Engineer: What is the target?

Analyst: A RelE/ParE family toxin from a type II toxin-antitoxin system of Thermodesulfobacteriota, possibly just one domain. The site is a helix face with neighbouring loops and a short stretch of strand.

Engineer: The target sequence is: MKKVIFYETMAGKSPVEDFLDSLSSKQAQKAAWVFCLIEELQIVPTKYLKKLVDTDDIWEVRIDFANDIFRFLGFFDGAELIILNHSCPKTILQ

Our starting 73-residue minibinder is: MSAREEAAEMLEAIKSGDWGKNQIYFKKLLRIFKKDPELKEEFIKAAEDYLETSDDGEKKEMAEATLFILKQQ

Analyst: Its helices 2 and 4 face the target. Every structure and binding outcome here is computed, not measured.

Engineer: Take E61Q. The binder's Glu61, in helix 4, forms a salt bridge with target Lys30, rests against Lys47 and hydrogen-bonds to Tyr48. Which way does the swap push predicted binding?

Analyst: Downward, with no reliable pose. Glutamine keeps the size but loses the charge, so the salt bridge probably matters.

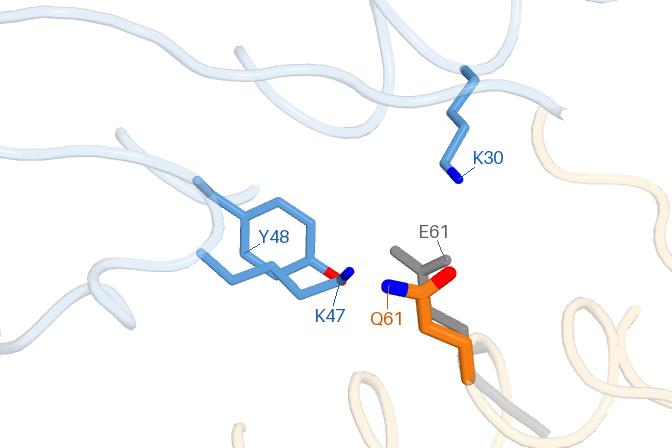
E61Q near target Lys30, Lys47 and Tyr48, overlaid on the earlier pose, with the old side chain gray, the new orange and target residues blue. Throughout, dashed lines are the polar contacts of just the one model drawn; the text counts only contacts that most of the models share.

Engineer: Ile69, in helix 4, touches target Leu37 and Leu41. With I69V, would the binder be expected to hold more firmly?

Analyst: No, about as firmly as before. Valine reaches only Leu41, which apparently suffices.

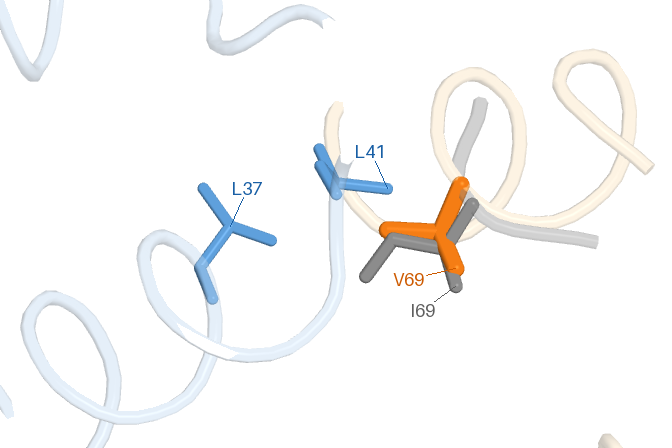
I69V beside target Leu37 and Leu41.

Engineer: Phe26, in helix 2, lies against target Cys36 and Glu40. Does F26V enhance predicted binding?

Analyst: No, it is essentially unaltered. Valine makes no lasting contact, so the ring seems dispensable here. The start remains our working design.

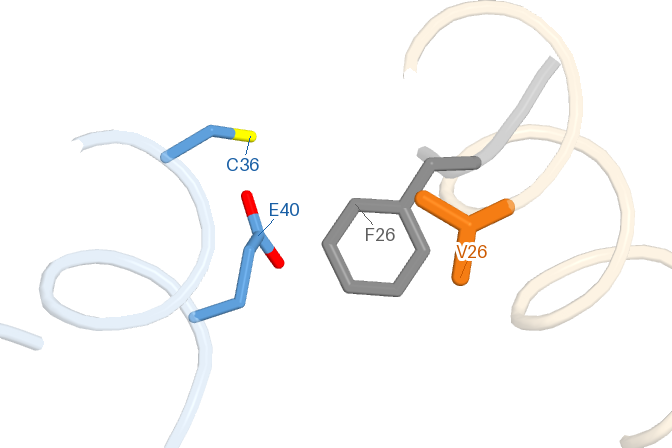
F26V beside target Cys36 and Glu40.

Engineer: Lys27, in helix 2, pairs with target Glu40, and the binder's Ala65, in helix 4, touches target Trp33. Does K27R with A65R reduce predicted binding?

Analyst: Yes, sharply, and the pose is uncertain. Arginine may crowd the space alanine occupied, but neither swap is isolated.

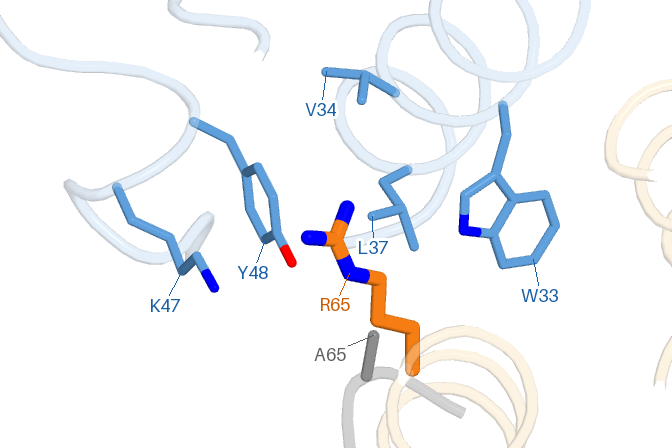
A65R among target Trp33, Val34, Leu37, Lys47 and Tyr48.

Engineer: Trp19, in helix 2, contacts target Gln29, Lys30 and Trp33. Would W19H bind better or worse than the working design?

Analyst: Far better, by prediction, so it becomes the working design. Histidine keeps those partners and adds target Phe65. The binder's Phe26 and Glu61 now reach Trp33, and Glu61 trades packing against Lys47 for Tyr48. The smaller ring may let both helices settle closer.

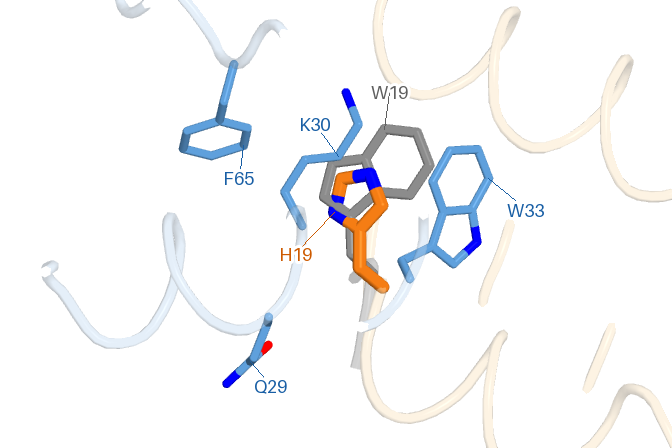
W19H with target Gln29, Lys30, Trp33 and Phe65.

Engineer: Glu61 now bridges target Lys30 and Lys47, touches Trp33 and hydrogen-bonds to Tyr48. What consequence does E61H have?

Analyst: Predicted binding becomes much weaker, without a dependable pose. Like glutamine, histidine lacks the negative charge those lysines presumably favor.

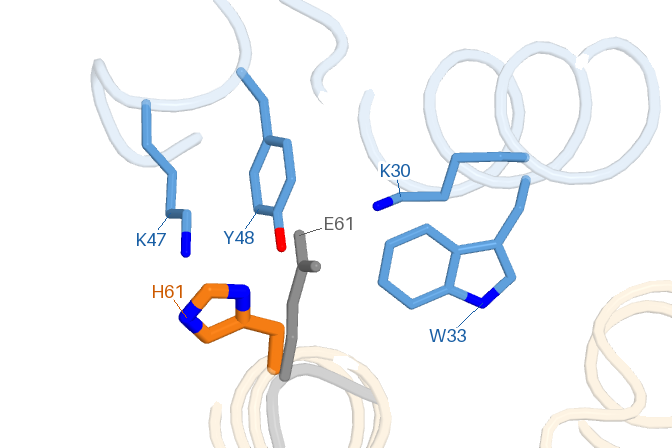
E61H overlaid on the earlier pose, near target Lys30, Trp33, Lys47 and Tyr48.

Engineer: Asn22, in helix 2, rests on target Trp33 and hydrogen-bonds to it. Where does N22K send predicted binding?

Analyst: Steeply downward, leaving the pose unresolved. A long, charged side chain may not fit beside that ring.

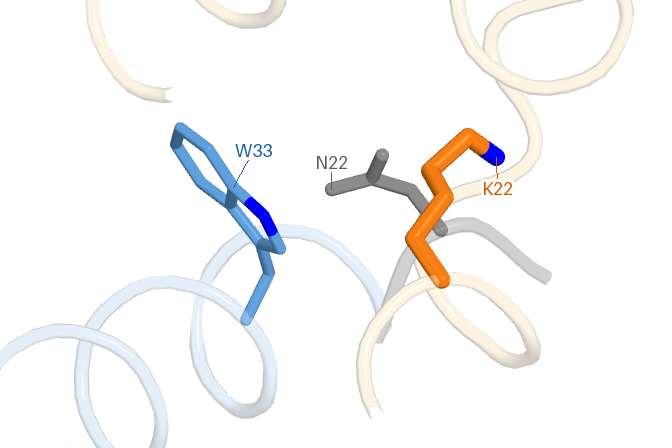
N22K beside target Trp33.

Engineer: Glu58, in helix 4, pairs with target Lys30, touches Phe65 and hydrogen-bonds to the Ala66 backbone. Combining E58L with E61S at the other Lys30 partner, would we expect a firmer hold?

Analyst: No, a far looser one, with no trustworthy pose. Losing both acids probably leaves Lys30 unpaired, though Glu58's own share is unknown.

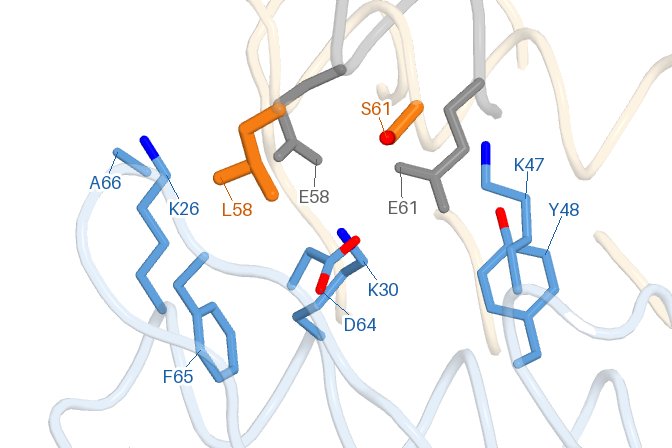
E58L and E61S near target Lys26, Lys30, Lys47, Tyr48, Asp64, Phe65 and Ala66.

Engineer: In helix 4, Met62 touches target Trp33, while Gln72 meets Leu41 and Gln42 and hydrogen-bonds to the backbone of Gln42 and Ile43. Is predicted binding enhanced by M62D with Q72N?

Analyst: No, greatly diminished, and the placement is unclear. Aspartate puts charge against a ring, and asparagine may fall short of the loop. Either could be responsible.

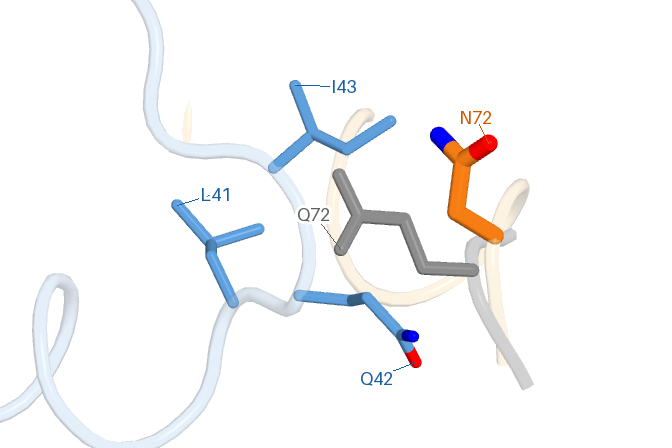
Q72N near target Leu41, Gln42 and Ile43.

Engineer: Gln23, in helix 2, sits against target Ala32, Trp33 and Cys36. Does Q23F reduce predicted binding?

Analyst: Yes, heavily. Phenylalanine keeps all three partners, and the binder's Phe68 gains target Leu41, so the contacts don't explain the loss. A rigid ring may fit awkwardly.

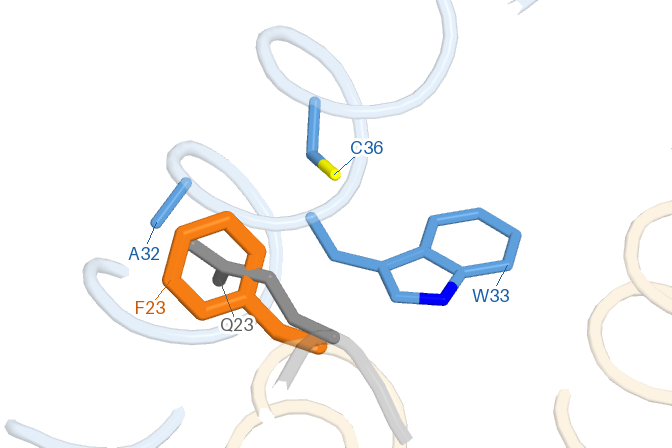
Q23F against target Ala32, Trp33 and Cys36.

Engineer: And Q23W, replacing that same glutamine: better or worse than the working design?

Analyst: Far worse in the model, with no credible pose. Tryptophan is probably too bulky for this spot.

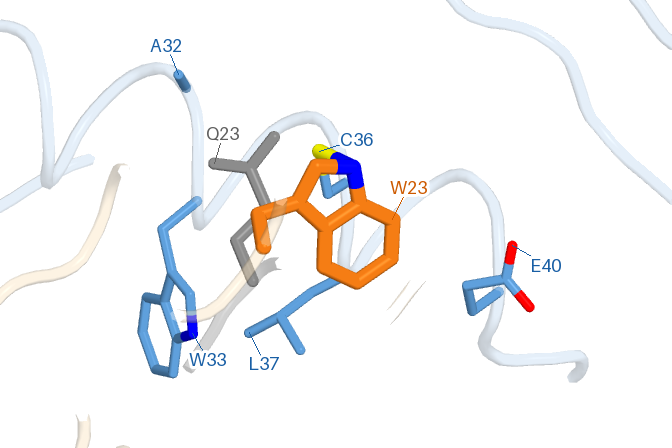
Q23W near target Ala32, Trp33, Cys36, Leu37 and Glu40.

Engineer: What follows from N22S, at the asparagine bonded to target Trp33?

Analyst: Predicted binding is about unchanged, and we keep asparagine. Serine only grazes Trp33, and the binder's Gln23 loses touch with that ring. The hydrogen bond appears optional.

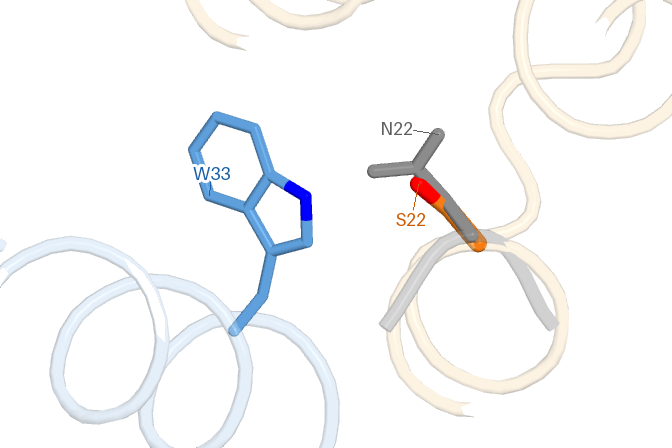
N22S beside target Trp33.

Engineer: Which way does Q23Y move predicted binding, given the glutamine's contacts with target Ala32, Trp33 and Cys36?

Analyst: Downward. Tyrosine keeps Trp33 and Cys36 but loses Ala32, while the binder's Phe68 gains target Leu41. Aromatic rings seem ill suited to position 23.

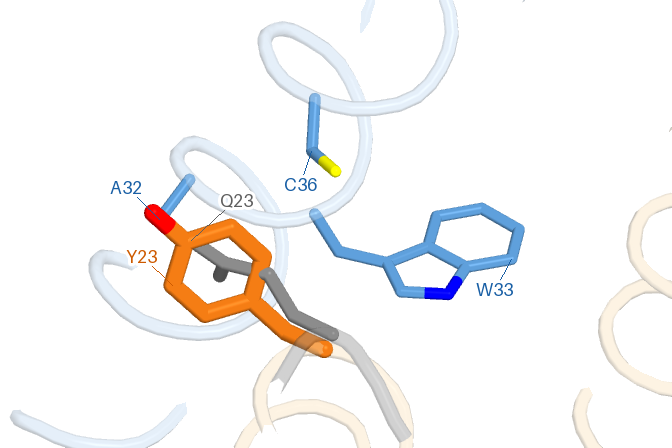
Q23Y near target Ala32, Trp33 and Cys36.

Engineer: With N22L replacing the asparagine on target Trp33, is the expected grip firmer?

Analyst: No, much less firm. Leucine touches Trp33 without the hydrogen bond. The binder's Phe68 gains target Leu41, but Phe26 loses Trp33, Cys36 and Leu37. Since serine is tolerated, this position probably needs something small and polar.

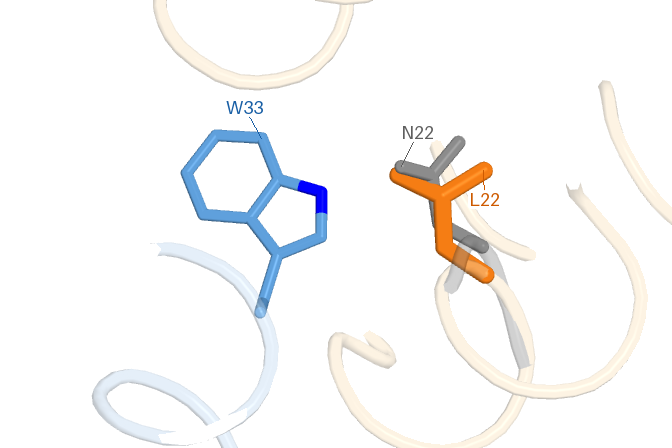
N22L beside target Trp33.

Engineer: His19 contacts target Gln29, Lys30, Trp33 and Phe65, and Met62 touches Trp33. Does H19E with M62V enhance predicted binding?

Analyst: No, it is severely diminished, and no pose is convincing. Both swaps could strip packing from Trp33, but their effects can't be separated.

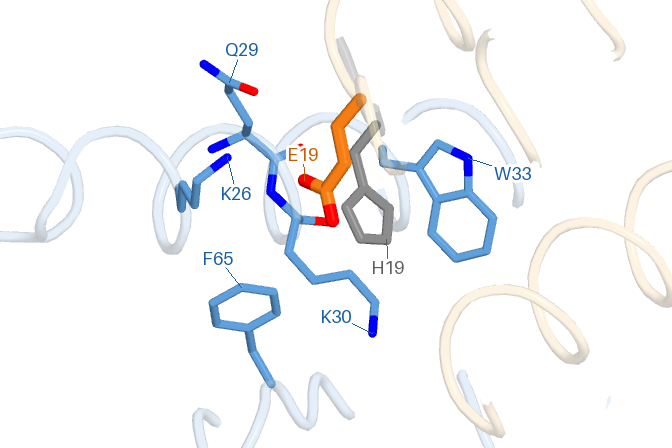
H19E overlaid on the earlier pose, near target Lys26, Gln29, Lys30, Trp33 and Phe65.

Engineer: In helix 2, Gly20 brushes target Gln29, and Phe26 now covers Trp33, Cys36 and Leu37. Does G20L with F26P reduce predicted binding?

Analyst: Yes, greatly. Leucine meets Gln29, and proline keeps only Leu37. The binder's Glu61 gains packing against target Lys47, but Asn22 loses its bond to Trp33, Gln23 its contact there, and Lys27 its bridge to Glu40. Proline may distort the helix, though leucine could contribute.

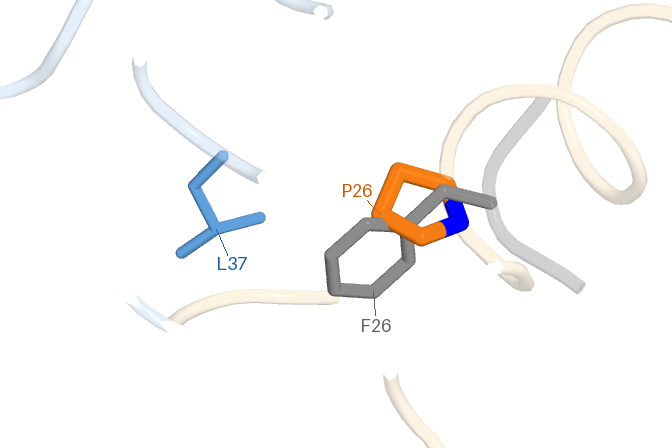
F26P near target Leu37, with the old binder overlaid on the new pose.

Engineer: Would Q23M, at the glutamine facing target Ala32, Trp33 and Cys36, do better or worse?

Analyst: Better, as modelled, and it joins W19H in the working design. The partners are unchanged. Methionine is flexible like glutamine but nonpolar, so it probably suits this greasy patch without a ring's bulk.

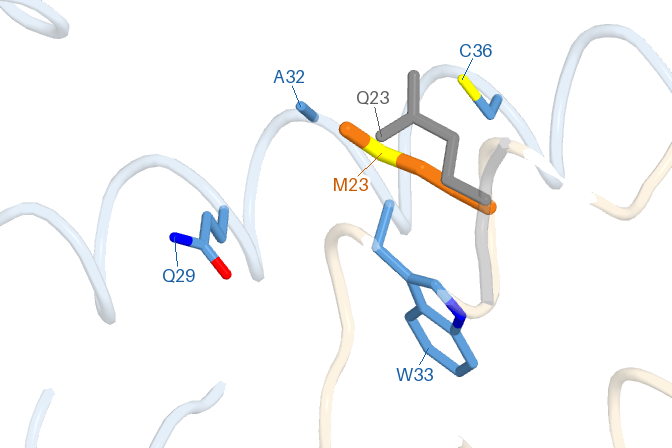
Q23M with target Gln29, Ala32, Trp33 and Cys36.

Engineer: Gly20's backbone now hydrogen-bonds to target Gln29, and Phe68, in helix 4, touches Pro45. What is the consequence of G20D with F68L?

Analyst: Predicted binding becomes stronger, and both swaps are kept. Aspartate rests against Gln29, and leucine reaches both Leu41 and Pro45. The binder's Lys27 gains a salt bridge to target Glu39 and Gln72 packs against Ile43, while Phe26 and Lys27 stop packing against Glu40. Leucine may nestle better against the loop, but neither swap can claim the credit alone.

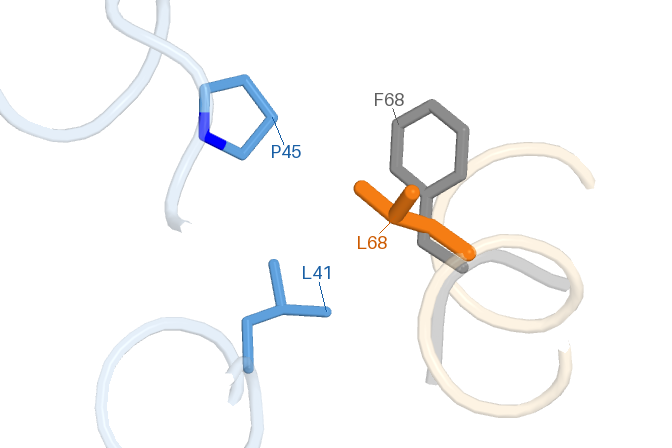
F68L beside target Leu41 and Pro45.

Engineer: Which candidate is best overall?

Analyst: The one carrying W19H, G20D, Q23M and F68L. It has a confident modelled interface and is predicted to bind far better than the start. Its sequence is: MSAREEAAEMLEAIKSGDHDKNMIYFKKLLRIFKKDPELKEEFIKAAEDYLETSDDGEKKEMAEATLLILKQQ

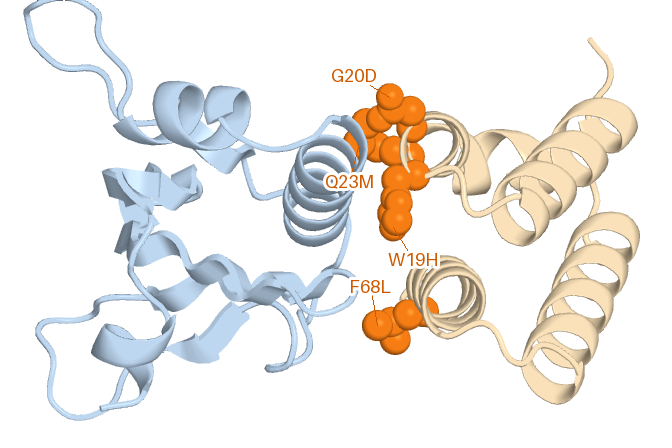
The final complex, target pale blue and binder pale orange, with side chains that differ from the start as orange spheres.

Engineer: So what does this target want from a binder?

Analyst: The predictions favor close packing around target Trp33: histidine rather than tryptophan at binder position 19, a small polar residue at 22 and flexible, nonpolar methionine at 23. They also favor retaining Met62 and the small Ala65, though those are changed only in pairs.

Charges flank that centre. Binder position 61 wants glutamate facing target Lys30 and Tyr48, with Glu58 alongside, while Lys27 pairs with target Glu39 and Glu40. At the target's Leu41 to Pro45 loop, the favored design places Leu68, Ile69 and the backbone-bonding Gln72, and its Asp20 meets target Gln29. Valine is tolerated at 26 or 69 in the starting design.

The predictions argue against removing the charge at 61, aromatic rings at 23, lysine or leucine at 22 and, less certainly, proline at 26 or arginine at 65.